The surface this binder covered was a patchwork of helices, strands and loops, with aromatic and aliphatic side chains set among polar ones. It belonged to a DUF4440 domain-containing protein from Alphaproteobacteria. Every structure and change in binding here came from computation, not from experiment.

Target sequence: MRAYQIVPIIVIALALPASAQQSDRSLRHQIESVVSSYAENFNKQNASGIAGLYTKDGVLVSPAGPEKSVEQYYQNAFKTGFNHQDIALEDVSSLGPDAAISMGEVRISGRSQNGSVLEANGRWTAVEVREGGAWKIRLLTAFPTGQAPTAVPSSGAPK

Starting binder, a 92-residue minibinder: MEELIREIIRVFRELAEKSADAYGLSPEQREEYRRDVAEINRLADEGDERVVARIREFYDKNPSYFFFGPMDLPAELLDLLIKYEALKAAAQ

In silico complex, binder last:
């Protein structure tokens, strides 16, 4: 007769999901930090600070196409009166240890030279990569949503 | 002065052309935008002295959607408008 050894199968409880879950939270938080820095620099009108969040070869794409200079784009936006940005991060997905995609919404506001309220709403998508140990924007595409601006000329009845 | 006016019209026309399909405008807003551009172009073609004032009104009315467009053009247009207005004030 064959051996009757009951070999207990040692069930090795591997903590596989915990490591992956912690990486996803860490990625989300790191991308949230990039988004926060972007808004902070915009709200301080720090165009070079915004450009510093891009990789050396990073590109901002508007509906007019790729922008030649991120810094100059925002210097021009600030000159026209935009001065505040609220950015919502909706989703972050890993493309590997050194790459991610993200997307969300943005509200931009300001005041024109004649005192009129500026408001624009849009959506954005981004590719982030690690550059020198930091997460940076390799590609950002932004476009307006279908909402019309509600620049009320004079009385500006707030809600 | 004439050269500055010509430059303002040139930058306006380029801005208007590149923003003709401005995303985020309703059909009504897009039609108003096109009507305003057509009026300004007519004034420019006729040599009407009020063309710059109409370009300024257009600029003040529509800046929100320029953010998602070629921001160098609205920034340049603003600089030119300010320069023209200052020279006009000093001459008058």
């Amino acid at each position: 007769m064959r051996a009757y050894q009951i070999v207990p199968i040692i069930v090795i409880a591997l903590a596989l999901p915990a490591s992956a879950q912690q990486s996803d939270r860490s990625l989300r938080h790191q991308i949230e930090s990039v988004v926060s820095s972007y808004a902070e620099n915009f709200n301080k009108q720090n165009a070079s600070g915004i450009a510093g969040l891009y990789t050396k070869d990073g590109v901002l794409v508007s509906p007019a196409g790729p922008e030649k200079s991120v810094e100059q784009y925002y210097q021009n936006a600030f000159k026209t009166g935009f001065n505040h940005q609220d950015i919502a991060l909706e989703d972050v997905s890993s493309l590997g240890p050194d790459a991610a995609i993200s997307m969300g919404e943005v509200r931009i506001s300001g005041r024109s030279q004649n005192g009129s309220v500026l408001e624009a709403n849009g959506r954005w998508t981004a590719v982030e990569v690690r550059e020198g140990g930091a997460w940076k924007i390799r590609l950002l595409t932004a476009f307006p949503t279908g909402q019309a601006p509600t620049a009320v000329p004079s009385s500006g009845a707030p809600k | 002065m004439e050269e500055l006016i010509r430059e303002i019209i040139r930058v306006f026309r380029e801005l208007a052309e590149k923003s003709a399909d401005a995303y985020g405008l309703s059909p009504e807003q897009r039609e108003e935008y096109r009507r305003d551009v057509a009026e300004i172009n007519r004034l420019a073609d006729e040599g009407d002295e009020r063309v710059v004032a109409r370009i300024r009104e257009f600029y003040d009315k529509n800046p929100s959607y320029f953010f998602f467009g070629p921001m160098d053009l609205p920034a340049e247009l603003l600089d030119l408008l300010i320069k023209y207005e200052a020279l006009k004030a000093a001459a008058q």

The binder met this surface mainly through its third and fourth helices. Each step made one substitution in the best design so far and was compared with that design.

We begin with R56H, where the bottom line was far poorer predicted binding. This arginine in helix 3 had hydrogen-bonded to the target's Q113, and with histidine the binder had no reliable placement. The shorter side chain may have lacked the reach.

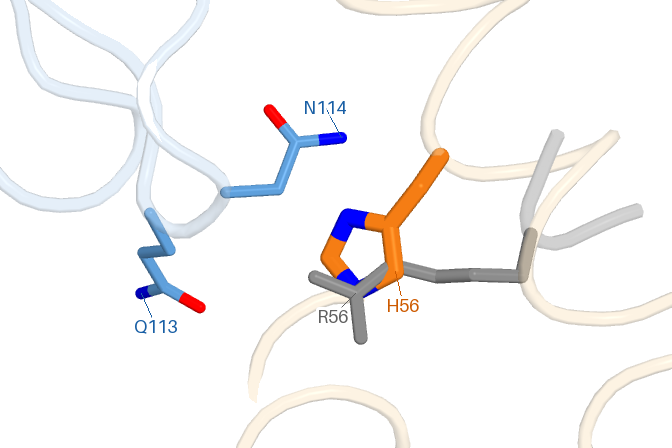
R56H near the target's Q113 and N114, with the old side chain gray, the new one orange and target residues blue. In every panel, a dashed line is a polar contact in that particular model; a bond that most other predictions lack is treated as absent in the text.

Should the binder carry Q29W, the prediction went, its affinity would fall steeply. The glutamine in helix 2 had no lasting contact with the target, yet tryptophan left the binding arrangement uncertain. The contacts did not explain why.

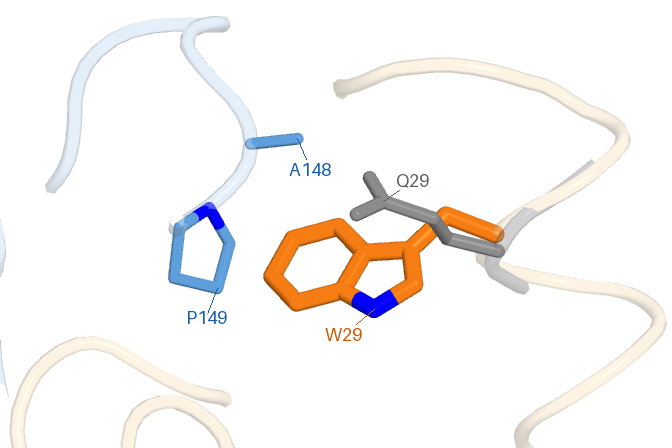
Q29W laid onto the earlier design's pose, with the target's A148 and P149.

E76R was evaluated next, and the computed call was favorable. Neither side chain at this helix 4 position touched the target steadily, although the binder's L78 gained contact with the target's Q113. The charge reversal may have acted indirectly. R76 was carried forward.

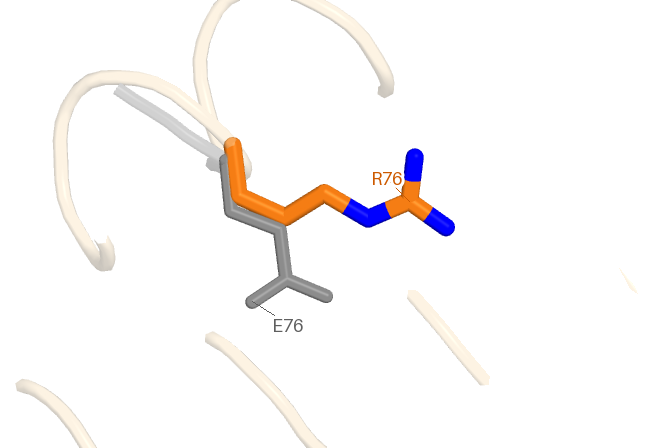
E76R, with no target residue close enough to be drawn.

For P74Q, the verdict was poorer predicted binding. Both residues, in helix 4, only grazed the target's T80, but the binder shifted. Its F66 and L78 gained contact with the target's F82 and T80, while its Y23, S64 and F67 lost their links to the target's P144, E119 and A77, respectively. Proline's rigidity may have held the helix in register.

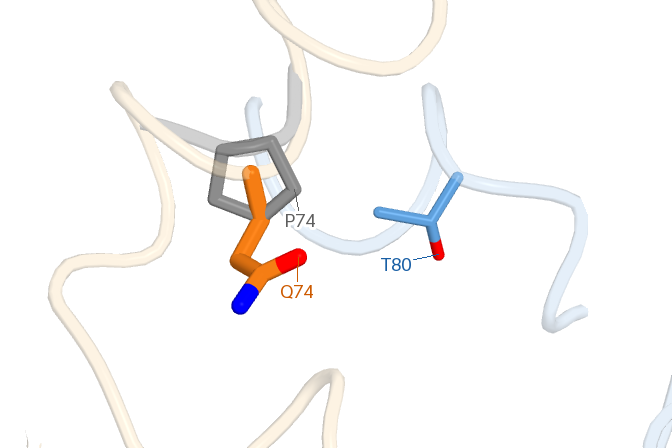
P74Q beside the target's T80.

With D72G, affinity was expected to drop sharply. Aspartate and glycine alike just brushed the target's N76. The binder's Y59 and S64 picked up the target's T80 and A120, but its M71 left T80. Aspartate may have been supporting the start of helix 4.

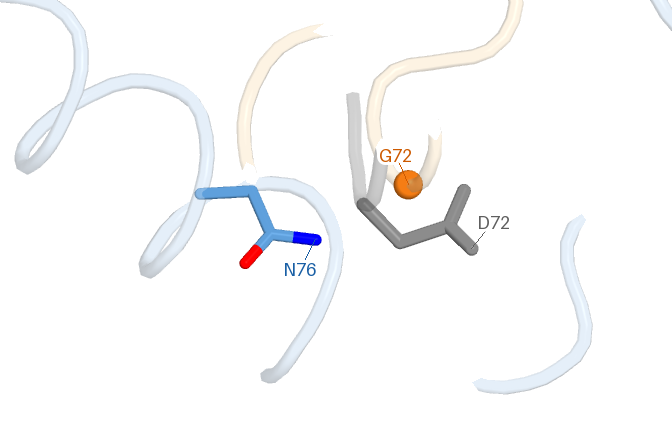
D72G beside the target's N76.

The modelled effect of F67M on binding was unfavorable. The ring, in helix 3, had nestled among the target's F42, Y73, A77, F82 and I108. Methionine kept F82 and I108, reached A120 and made a backbone hydrogen bond to Y73, but gave up F42 and A77. A flexible chain probably filled this aromatic pocket less well.

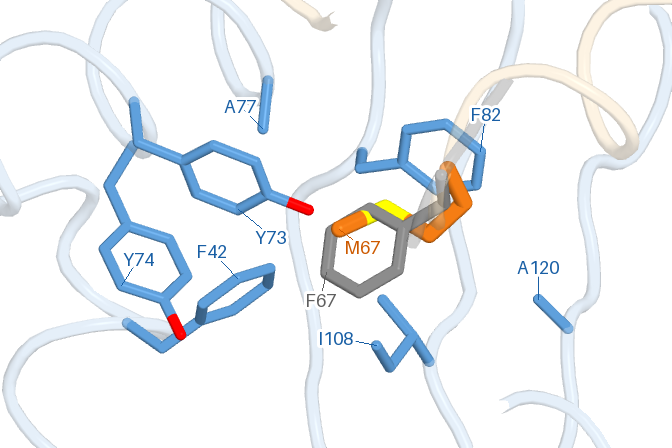
F67M among the target's F42, Y73, Y74, A77, F82, I108 and A120.

M71T came down to much poorer predicted binding. The methionine in helix 4 had lain against the target's Y73, N76, A77 and T80, and threonine yielded no dependable complex. A short, branched side chain probably could not span that patch.

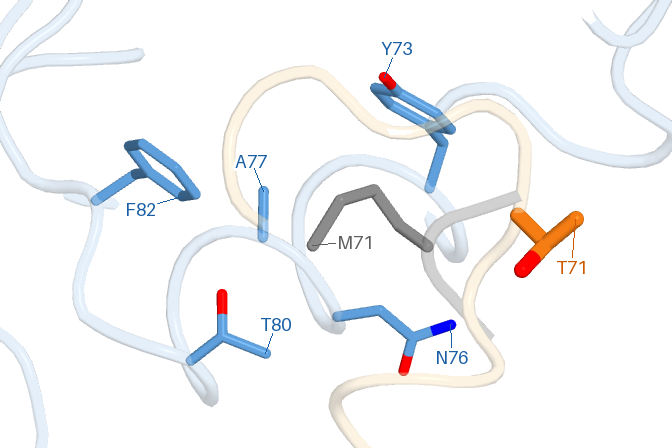
M71T laid onto the earlier design's pose, with the target's Y73, N76, A77, T80 and F82.

If the binder carried M71F, its computed affinity plunged. Again no convincing placement emerged. Phenylalanine was large and nonpolar, so the patch seemed to need a particular shape as well.

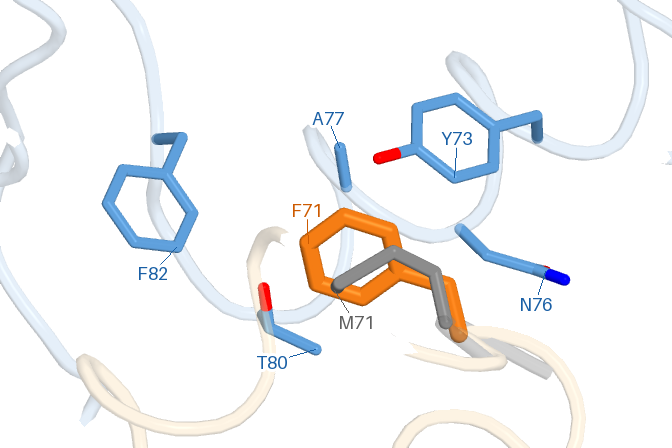
M71F with the target's Y73, N76, A77, T80 and F82.

A75R was assessed, and the prediction was strongly unfavorable. The alanine in helix 4 had rested on the target's N76, and with arginine the binder found no settled position. There may have been too little room, or repulsion from the target's nearby K79.

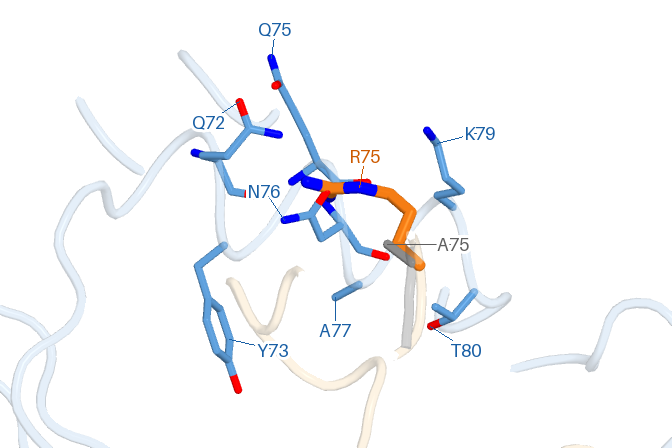
A75R laid onto the earlier design's pose, with target residues including N76, K79 and T80.

The upshot of P70V was far weaker modelled binding. The proline, in the loop between helices 3 and 4, had leaned on the target's A64, which valine hardly reached. The binder's S64 lost its hydrogen bond to the backbone of the target's E119, and its L78 left the target's Q113. Proline likely shaped this turn.

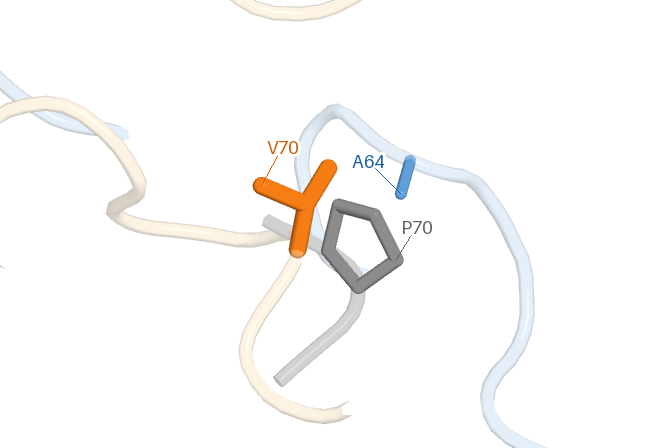
P70V beside the target's A64.

Were the binder to carry M71Q, its affinity was predicted to fall a long way. Glutamine was close to methionine in length but polar, and it too left the complex poorly defined. Taken together, the replacements suggested that the target's Y73, N76, A77 and T80 suited a long, pliable, nonpolar partner.

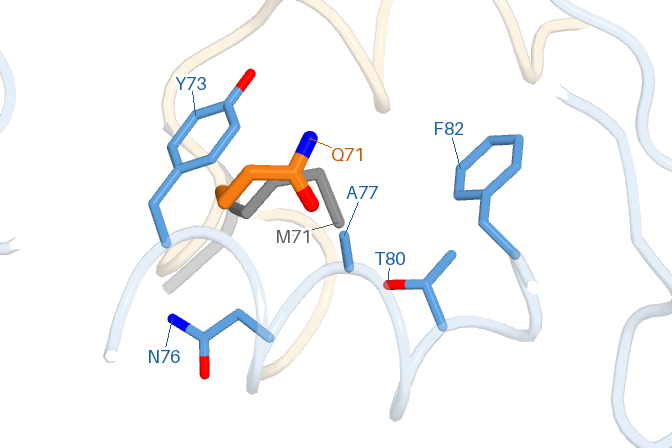
M71Q with the target's Y73, N76, A77, T80 and F82.

On F67L, the computed call was unfavorable. Leucine held the target's F82 and I108 but missed F42, Y73 and A77. The binder's F68 also lost the target's N121 and A142, and its L78 lost Q113. Like methionine, leucine apparently could not match the ring's broad face.

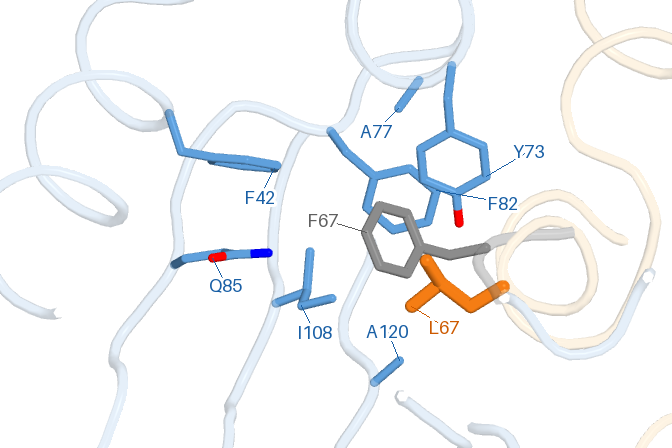
F67L among target residues including F42, Y73, A77, F82 and I108.

The bottom line on I82D was that predicted binding stayed about the same. The isoleucine in helix 4 had by now only skimmed the target's Q113, and aspartate hydrogen-bonded to it. Giving up bound water may have offset the gain. The best design so far kept isoleucine.

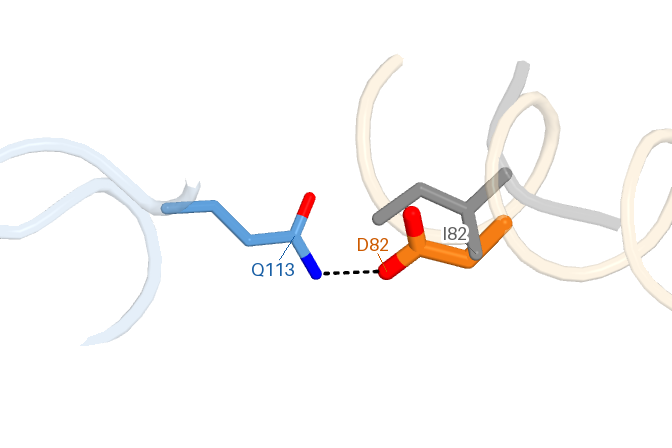
I82D beside the target's Q113.

Given F68V, the binder's expected affinity fell heavily. This ring in helix 3 had touched the target's P63, I108, A120 to G122 and A142 to P144, with its backbone hydrogen-bonded to Y73. Valine merely grazed the target's P63 and A64, and the binder's S64, F67 and M71 each lost a contact. It was presumably too small to anchor the helix against the strands.

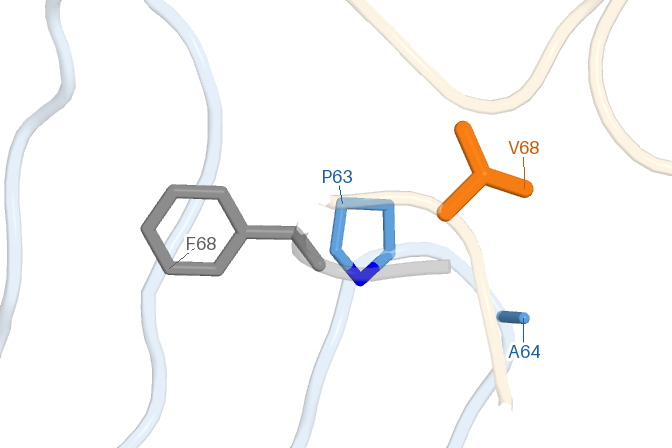
F68V with the old binder laid onto the new pose, beside the target's P63 and A64.

S26A was evaluated, and its predicted effect on binding was favorable. The loop serine had only brushed the target's Q147, and alanine made no steady contact, so the interface offered no clear reason. A26 joined R76 in the best design so far.

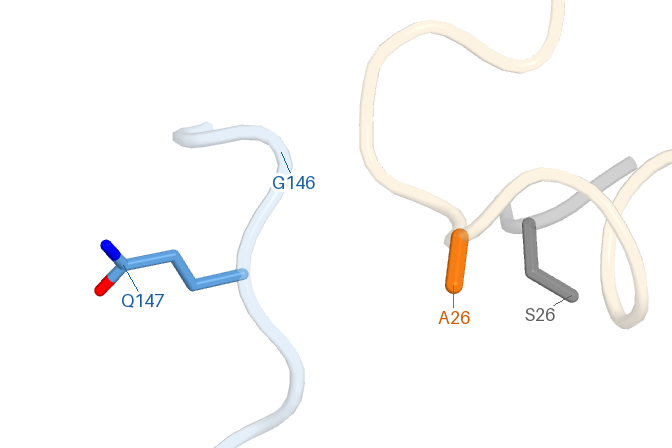
S26A near the target's G146 and Q147.

For D72M, the result was much poorer computed binding. Methionine lost aspartate's faint touch on the target's N76. The binder's L78 moved from the target's Q113 to T80, its S64 let go of the target's E119, and its D79 stopped packing against the target's K79. As with glycine, the loss suggested a structural role for aspartate.

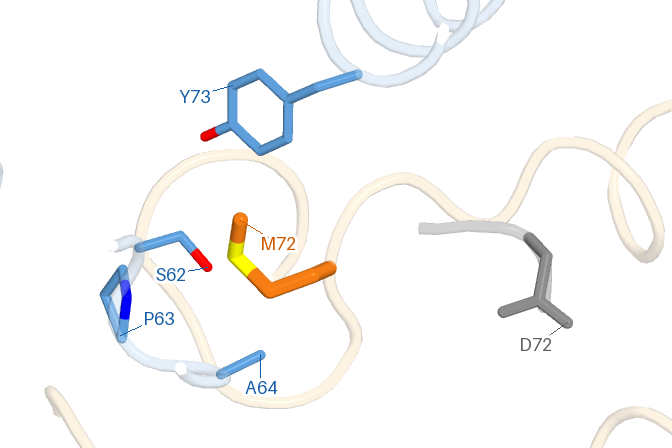
D72M with the old binder laid onto the new pose, near the target's S62, P63, A64 and Y73.

Should the binder carry P63L, its affinity was predicted to rise. Its proline in helix 3 had touched just the target's L118, whereas leucine reached T80 and F82 as well. The binder's M71 also gained the target's F82, though its F68 lost the target's P63. The longer side chain probably extended the nonpolar cluster around F82, and it was kept.

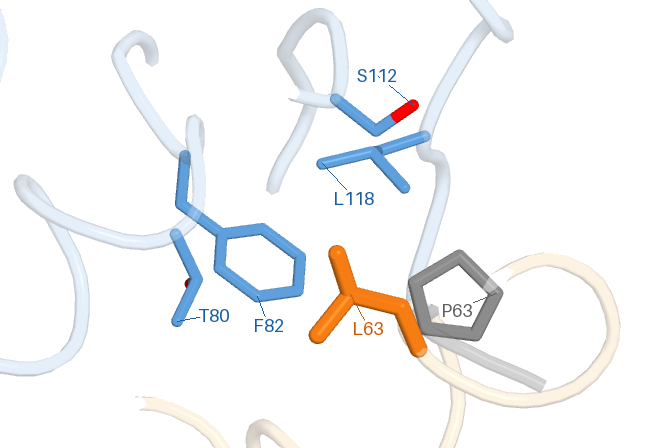
P63L with the target's T80, F82, S112 and L118.

The best design overall thus carried S26A/P63L/E76R. Its predicted binding was far better than that of the starting binder, and its interface was modelled with confidence.

Final sequence: MEELIREIIRVFRELAEKSADAYGLAPEQREEYRRDVAEINRLADEGDERVVARIREFYDKNLSYFFFGPMDLPARLLDLLIKYEALKAAAQ

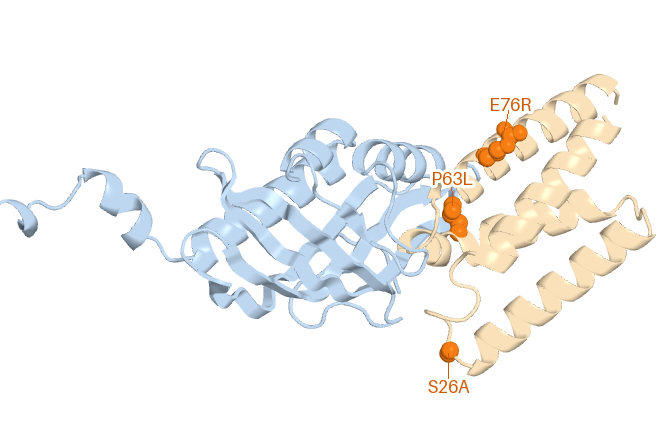
The final complex, with the target pale blue, the binder pale orange and side chains that differ from the start as orange spheres.

So what did this target want? The predictions favored a nonpolar core: the binder's F67 in the pocket by the target's F42, F82 and I108, its F68 against the strands, its flexible M71 along the helix bearing Y73 to T80, and its L63 joining the target's F82 and L118.

Around that core, they favored a long hydrogen-bond donor at the binder's position 56, a small residue at 75, and keeping P70, D72 and P74, probably for local shape. The binder's D60, S64 and D79 made polar links to the target's N114, E119 and K79, but were never varied. Binder position 82 accepted isoleucine or aspartate, and A26 and R76 helped without steady contacts of their own. The changes to avoid were trading either core phenylalanine for an aliphatic side chain, making position 71 short, rigid or polar, and placing a bulky residue such as arginine at 75 or tryptophan at 29.